Target, the bacterial thiamine biosynthesis protein ThiS: MITVDDKKIEWFDGMSVADMLEDMEHTEFCAAVRLNSRIVSSPNFSATRIPDHSIIQTLPLIAGG

Starting antibody Fv, numbered sequentially along each chain: VH: EVQLVESGGGLVQPGGSLRLSCAASGFTSSNIRIHWVRQAPGKGLEWVAYINALWGRISYADSVKGRFTISADTSKNTAYLQMNSLRAEDTAVYYCARDIQYDDGWYISYRNRPFAYWGQGTLVTVSS VL: DIQMTQSPSSLSASVGDRVTITCRASQSISSYVAWYQQKPGKAPKLLIYSASKLQSGVPSRFSGSRSGTDFTLTISSLQPEDFATYYCQQKNRRSSTFGQGTKVEIK

The two are predicted to dock like this:
């Protein structure tokens, strides 16, 4: 299980940031996330794996954000 | 009110093509998140394809890979199933369905997404 | 892939009977199994989600349970409108697996 903002999300082995965003049902495109202590930008979403028990913050799609 | 309406079914010869449409209305989200499920005469339900247009996610059943293509037009709130190289065993009623996250307000699981909304179905007959 | 094996494939029953339908997963899975009712010429209708939770508007005579890899749909007292075919469903991330269906017929 991982924590994304205020929600708990089911984790699976091999889960990417792109998989997480699909499961979150976001209505807006997300340009970056904080995965634990690092920033992952959208070009790297599909290639970035999420360890189990990670803490993730979605970052707003705002210019300069 | 929430609705899904399929169209485009008909009679076609083996090797032919058809395009099915699934028009969605009444949903609060503009994202097209749709499954195609088919049912051959007298048979059970078979999942066929999935699209999530916002995140560009697509998957197919092995039985249709390379022959069927799912797509979406968000301006029309419509998903499509392009069916090529049709075979007799593709004869079925084709439903579109939408999964809905059933949650407790706190926990999200991809497994807890039953198909809460279904269209009426459109019949595809592949016959010589 | 996970297979869902439904049994029986058909059954005959009378109004008022208790009916039990079983769906067995080929592997250990979570409790997120759904059950659908389908009448001839109609789309499937969701009855049960998360193995045991009743969809809004579904009569309380329908119930679901889990024991290990076995998932069970029960109709406590069969009504005339319950003669239909029933399907279980398990979801993968972007796909789904249905049981083969159980046809409930008038005895």
């Amino acid at each position: 299980m991982i924590t994304v903002d205020d929600k708990k999300i089911e984790w699976f082995d091999g889960m990417s940031v792109a998989d997480m965003l699909e499961d979150m049902e976001h209505t807006e495109f997300c340009a970056a996330v904080r995965l634990n202590s690092r920033i992952v930008s959208s070009p790297n979403f599909s290639a970035t794996r999420i360890p189990d028990h990670s803490i993730i913050q979605t970052l707003p799609l705002i210019a300069g954000g | 009110e929430v609705q899904l309406v399929e169209s485009g079914g008909g009679l076609v010869q083996p090797g032919g093509s058809l395009r099915l449409s699934c028009a969605a209305s009444g949903f609060t989200s503009s994202n097209i998140r749709i499954h195609w499920v088919r049912q051959a005469p007298g048979k059970g339900l078979e999942w066929v394809a999935y699209i999530n247009a916002l995140w560009g996610r697509i998957s197919y059943a092995d039985s249709v890979k390379g022959r069927f293509t799912i797509s979406a037009d968000t301006s029309k709130n419509t998903a499509y199933l392009q069916m090529n190289s049709l075979r007799a065993e593709d004869t079925a009623v084709y439903y579109c369905a939408r999964d809905i996250q059933y949650d407790d307000g706190w926990y999200i699981s991809y497994r807890n997404r039953p198909f809460a909304y279904w269209g009426q179905g459109t019949l595809v007959t592949v016959s010589s | 892939d996970i297979q869902m094996t439904q049994s029986p494939s058909s059954l005959s029953a009378s109004v008022g009977d208790r009916v039990t339908i079983t769906c067995r997963a080929s592997q250990s899975i979570s409790s997120y199994v759904a059950w659908y009712q389908q009448k001839p010429g109609k789309a499937p209708k969701l009855l049960i989600y998360s193995a045991s939770k009743l969809q809004s508007g579904v009569p309380s005579r329908f119930s679901g349970s889990r024991s290990g890899t076995d998932f069970t749909l029960t109709i406590s007292s069969l009504q005339p409108e319950d003669f239909a075919t029933y399907y279980c469903q398990q979801k993968n991330r972007r796909s789904s697996t249905f049981g083969q269906g159980t046809k409930v017929e008038i005895k």

Every structure and effect described here comes from a computer model's view of the interface, not from measurement.

If heavy-chain Asn52 and Tyr110 both change to Lys, would you expect a stronger or weaker binder?

Prediction: Far weaker. Asn52 only grazes target Glu22, while Tyr110 rests against target Glu10. The mutant cannot be placed reliably on the target, so neither mutation can be singled out. The starting sequence remains the working design.

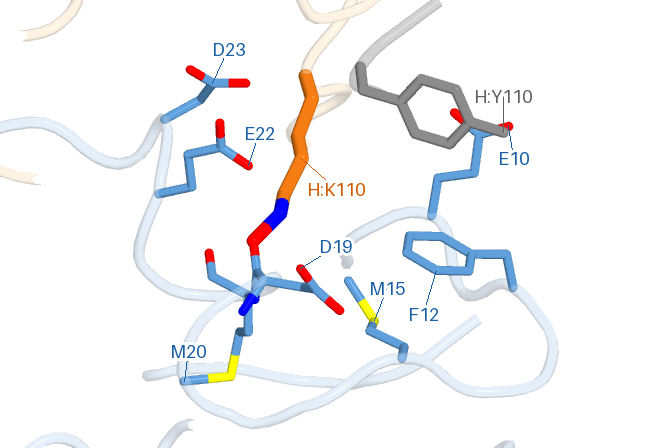
Heavy-chain Tyr110 to Lys near target Glu10 and Phe12, with the old side chain gray, the new one orange and target residues blue. Only one of the repeated predictions is pictured each time, with dashes for its possible hydrogen bonds; the description keeps to bonds found in a majority of the models.

Is the antibody a worse binder after heavy-chain Arg113 to Pro?

Prediction: Yes, it binds worse. A salt bridge to target Glu25 disappears, and heavy-chain Tyr107, Ile108 and Tyr110 all lose contacts with target Glu10. Proline restricts the backbone, so a distorted CDR-H3 loop may matter more than the missing charge.

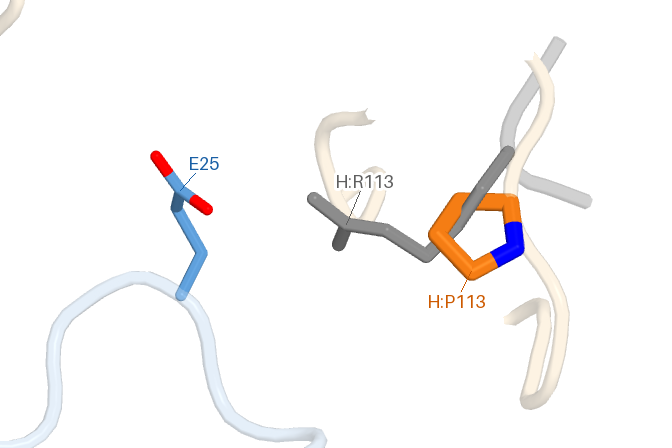
Heavy-chain Arg113 to Pro beside target Glu25.

How would you tag the heavy-chain Arg57 to Val mutant: better, worse or tie?

Prediction: Tie. Valine still touches target Glu22 but gives up salt bridges to it and to target Asp19. These CDR-H2 bridges may be dispensable, or offset by new contacts between heavy-chain Arg113 and target Asp23. The working design keeps Arg57.

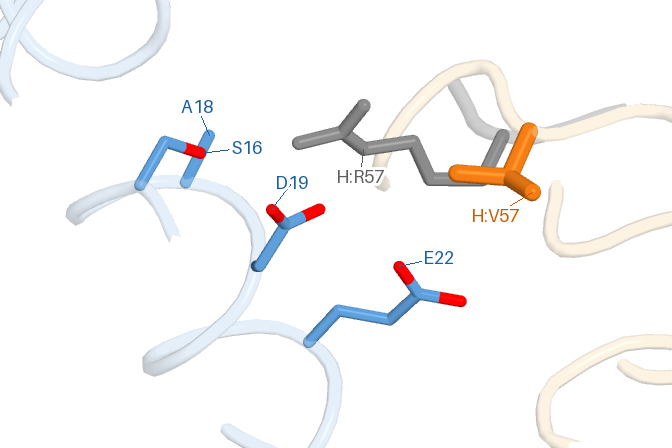
Heavy-chain Arg57 to Val near target Asp19 and Glu22.

Would changing heavy-chain Tyr107 and Tyr110 both to Arg strengthen the grip?

Prediction: No, it weakens the grip. Arg107 keeps tyrosine's contacts with target Met1 and Lys8 but loses Glu10. Arg110 trades packing against target Glu10 for a hydrogen bond to its backbone, touches target Phe12 and forms a salt bridge with target Asp23. Aromatic rings may suit this stretch better than extra charge, though the two effects cannot be separated.

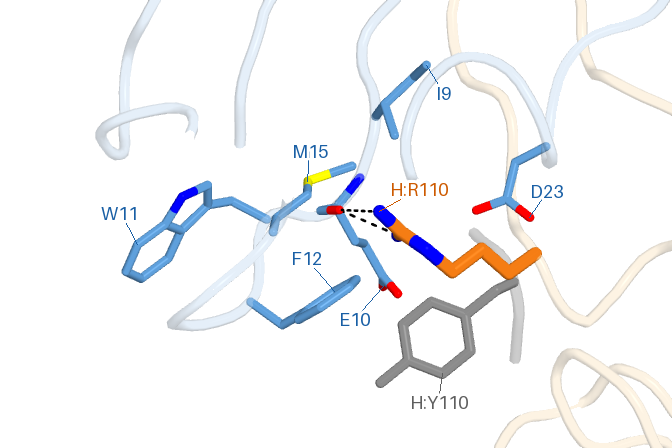
Heavy-chain Tyr110 to Arg among target Glu10, Phe12 and Asp23.

Would heavy-chain Trp106 to Gly leave the antibody binding any differently?

Prediction: Yes, more strongly. Trp106 makes a backbone hydrogen bond with target Lys8, whereas glycine only brushes target Lys7 and Lys8. The contacts do not explain the gain; perhaps a small, flexible residue lets CDR-H3 settle more easily. Gly106 joins the working design.

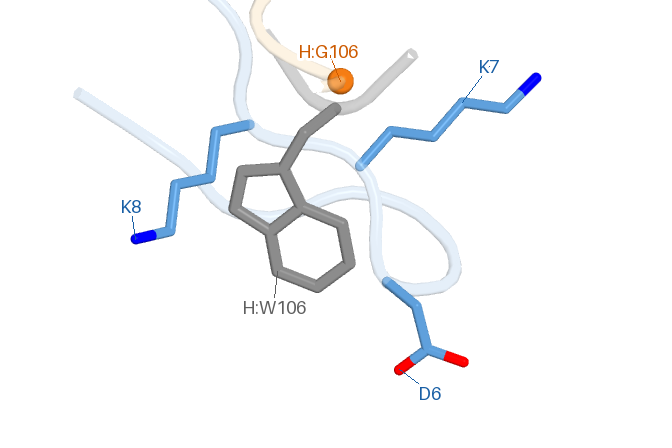
Heavy-chain Trp106 to Gly beside target Asp6, Lys7 and Lys8.

Is there any binding benefit from heavy-chain Ile100 to Tyr with light-chain Arg93 to Thr?

Prediction: None, the pair is a liability. Ile100 hardly reaches target Glu25, but Arg93 in CDR-L3 lies against target Phe12 and forms salt bridges with target Asp19, Glu22 and Asp23. Neither replacement holds a lasting contact. Losing the arginine at this acidic cluster is the likelier cause, though Tyr100 may contribute.

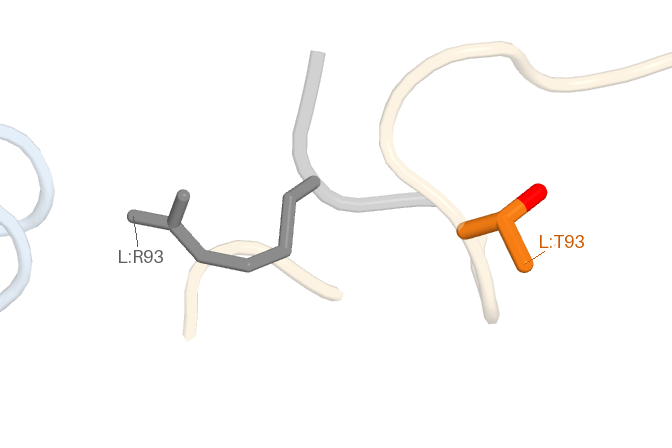
Light-chain Arg93 to Thr, with the old binder laid onto the new pose and no target residue close enough to draw.

With heavy-chain Gln101 to Tyr, would you call the result a stronger or weaker binder?

Prediction: Neither; it is comparable to before. Glutamine touches and hydrogen-bonds to target Glu25. Tyrosine spreads over target Met24 and Glu25 and bonds to the Met24 backbone instead, apparently an even trade. The working design is unchanged.

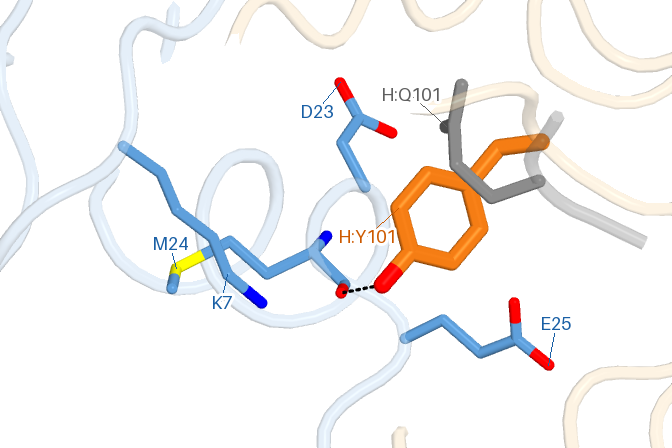
Heavy-chain Gln101 to Tyr near target Met24 and Glu25.

Does the antibody bind worse after heavy-chain Ser29 to His and Ile108 to Asn?

Prediction: Yes, far worse. Ser29 touches target Thr27. Ile108 nestles against target Lys7 and Ile9 while its backbone pairs with target Lys8 and Glu10, much as neighbouring strands do. Polar asparagine plausibly supports this arrangement poorly, but the mutant has no reliable modelled position and His29 may share the blame.

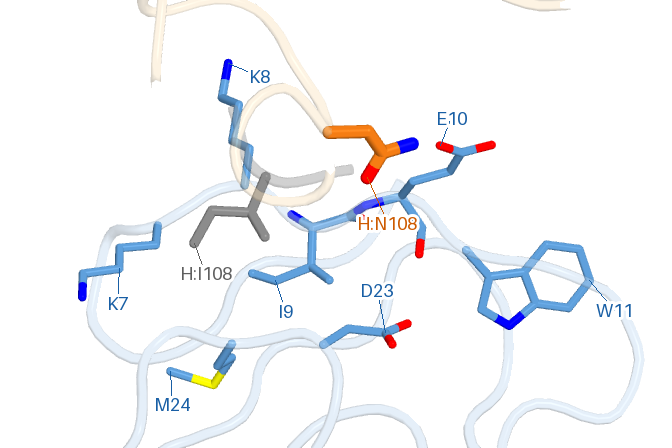
Heavy-chain Ile108 to Asn, laid onto the earlier design's pose beside target Lys7 through Glu10.

Better, worse or tie: which fits heavy-chain Leu54 to Asn with Trp55 to Tyr?

Prediction: Tie. Asn54 loses leucine's contacts with target Thr27 and Glu28. Tyr55 still covers target helix residues Leu21 and Glu22, though without tryptophan's hydrogen bond to the Leu21 backbone. A smaller ring seems adequate here, but neither mutation is kept.

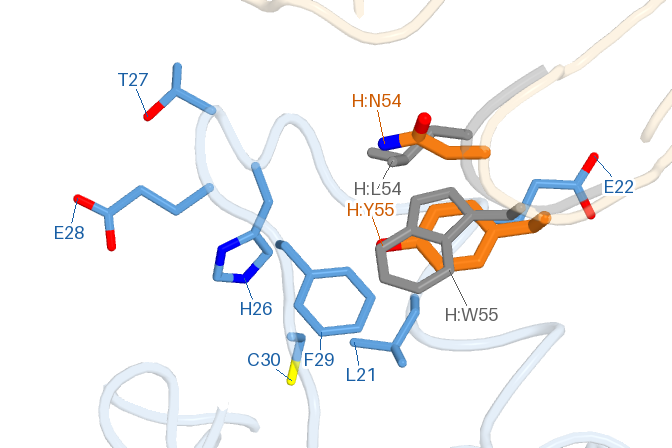
Heavy-chain Leu54 to Asn and Trp55 to Tyr near target Leu21, Glu22, Thr27 and Glu28.

Would heavy-chain Arg113 to Ala tighten the hold on the target?

Prediction: No, binding stays roughly where it was. The salt bridge to target Glu25 goes at no evident cost, supporting the inference that proline's harm at this position comes from its backbone. Arg113 stays.

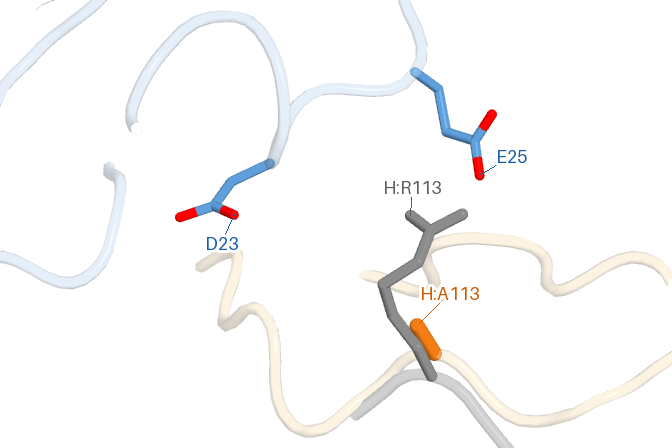
Heavy-chain Arg113 to Ala near target Asp23 and Glu25.

Would heavy-chain Tyr102 to Ile with light-chain Arg94 to Phe make the antibody bind any differently?

Prediction: Yes, more strongly. Neither residue at heavy-chain 102 makes a stable target contact, and light-chain Phe94 merely grazes target Glu22, where arginine bridges to both Asp19 and Glu22. Elsewhere, heavy-chain Asp103 gains a salt bridge with target Lys7, and heavy-chain Tyr110 reaches target Phe12. The benefit may therefore be indirect, and it belongs to the pair. Both mutations enter the working design.

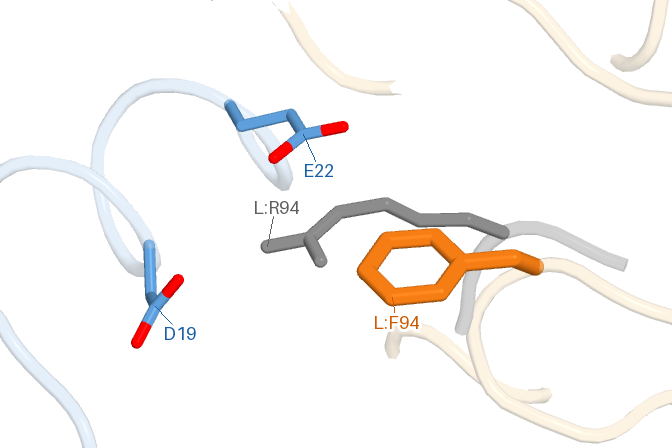
Light-chain Arg94 to Phe near target Asp19 and Glu22.

Does binding gain anything from heavy-chain Asp103 to Pro?

Prediction: No, it suffers. Proline removes the salt bridge to target Lys7, and heavy-chain Arg113 loses a hydrogen bond to the backbone of target Asp23. Both the lost charge and a stiffer loop could be responsible.

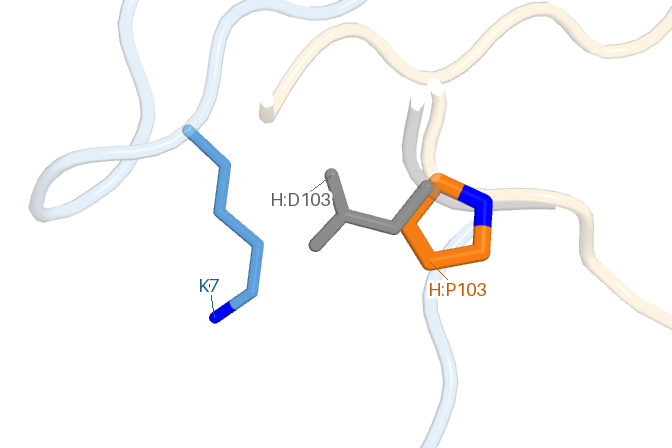
Heavy-chain Asp103 to Pro beside target Lys7.

If heavy-chain Leu54 to Lys and Gln101 to Tyr are made together, is the binder stronger or weaker?

Prediction: Stronger. Lys54 keeps leucine's packing against target Glu28 and adds a hydrogen bond to its backbone. Where glutamine meets only target Glu25, Tyr101 covers Asp23, Met24 and Glu25 and bonds to the Glu22 backbone. Since Tyr101 alone ties in an earlier background, Lys54 or the combination probably matters. Both are carried forward.

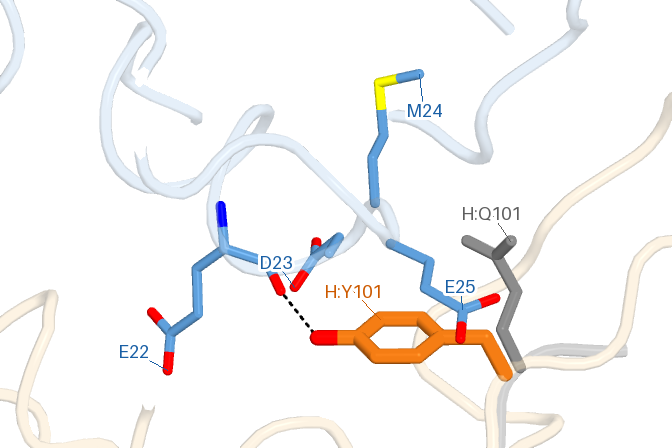
Heavy-chain Gln101 to Tyr alongside target Glu22 through Glu25.

Is the light-chain Arg93 to Tyr mutant a worse binder than the working design?

Prediction: Yes, it binds far worse. Tyrosine still lies against target Phe12 and Asp19 and hydrogen-bonds to the latter, but the salt bridges to target Asp19, Glu22 and Asp23 vanish. With packing preserved, this lone mutation points to positive charge as the key property.

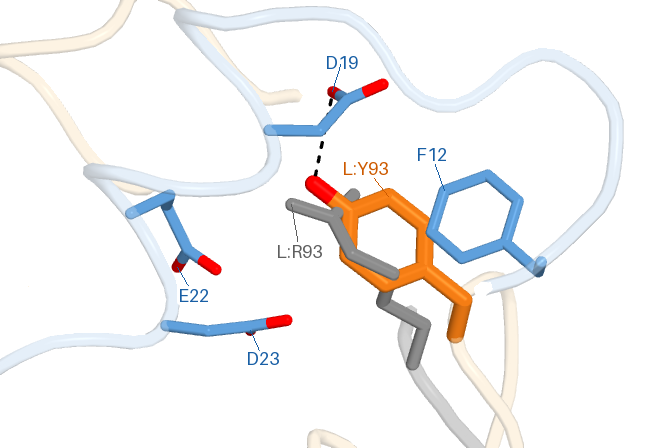
Light-chain Arg93 to Tyr among target Phe12, Asp19, Glu22 and Asp23.

Which tag goes on heavy-chain Trp55 to Arg: better, worse or tie?

Prediction: Tie. Arginine keeps contact with target Leu21 and Glu22, loses Ala18 and Phe45, and hydrogen-bonds to the target backbone at Leu21 and His26. The new bonds may offset both the lost packing and heavy-chain Lys54's release of target Glu28. Trp55 stays.

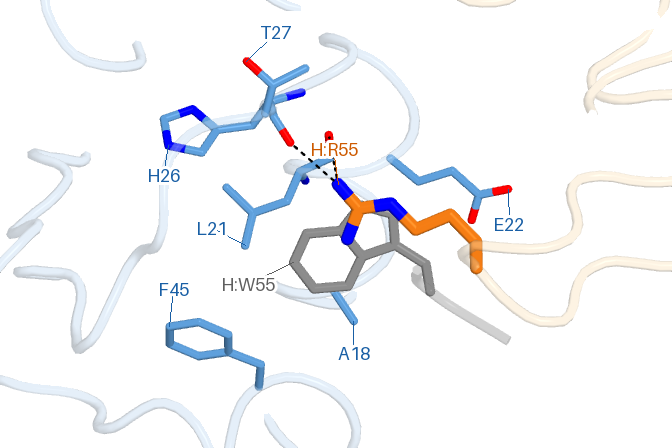
Heavy-chain Trp55 to Arg near target Leu21, Glu22, His26 and Phe45.

The best design combines heavy-chain Leu54 to Lys, Gln101 to Tyr, Tyr102 to Ile and Trp106 to Gly with light-chain Arg94 to Phe. Its interface is modelled confidently, and it is predicted to bind far better than the start.

Final sequence: VH: EVQLVESGGGLVQPGGSLRLSCAASGFTSSNIRIHWVRQAPGKGLEWVAYINAKWGRISYADSVKGRFTISADTSKNTAYLQMNSLRAEDTAVYYCARDIYIDDGGYISYRNRPFAYWGQGTLVTVSS VL: DIQMTQSPSSLSASVGDRVTITCRASQSISSYVAWYQQKPGKAPKLLIYSASKLQSGVPSRFSGSRSGTDFTLTISSLQPEDFATYYCQQKNRFSSTFGQGTKVEIK

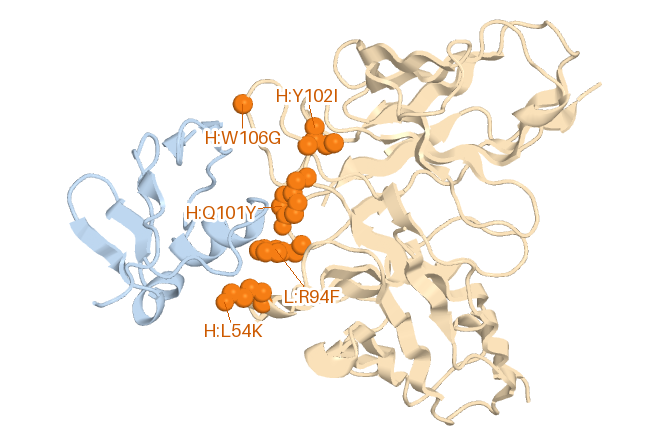
The whole final complex, with the target pale blue, the binder pale orange and the mutated side chains as orange spheres.

The predictions favor arginine at light-chain 93, facing target Asp19, Glu22 and Asp23. They also favor keeping heavy-chain Tyr107, Ile108 and Tyr110 along target Lys7 through Phe12, although this preference for aromatic and hydrophobic side chains rests on paired mutations. Nearby, they favor glycine at heavy-chain 106 and aspartate at heavy-chain 103, opposite target Lys7. Heavy-chain Lys54 and Tyr101 help as a pair along target Glu22 through Glu28, and hydrophobic residues at heavy-chain 102 and light-chain 94 help together despite little direct contact.

Heavy-chain 55 accepts several large side chains against the target helix, and the salt bridges of heavy-chain 57 and 113 appear optional. The predictions disfavor proline at heavy-chain 103 or 113, a neutral residue at light-chain 93, and the mutants that swap heavy-chain Tyr107 or Tyr110 for positive charge, even on so acidic a surface.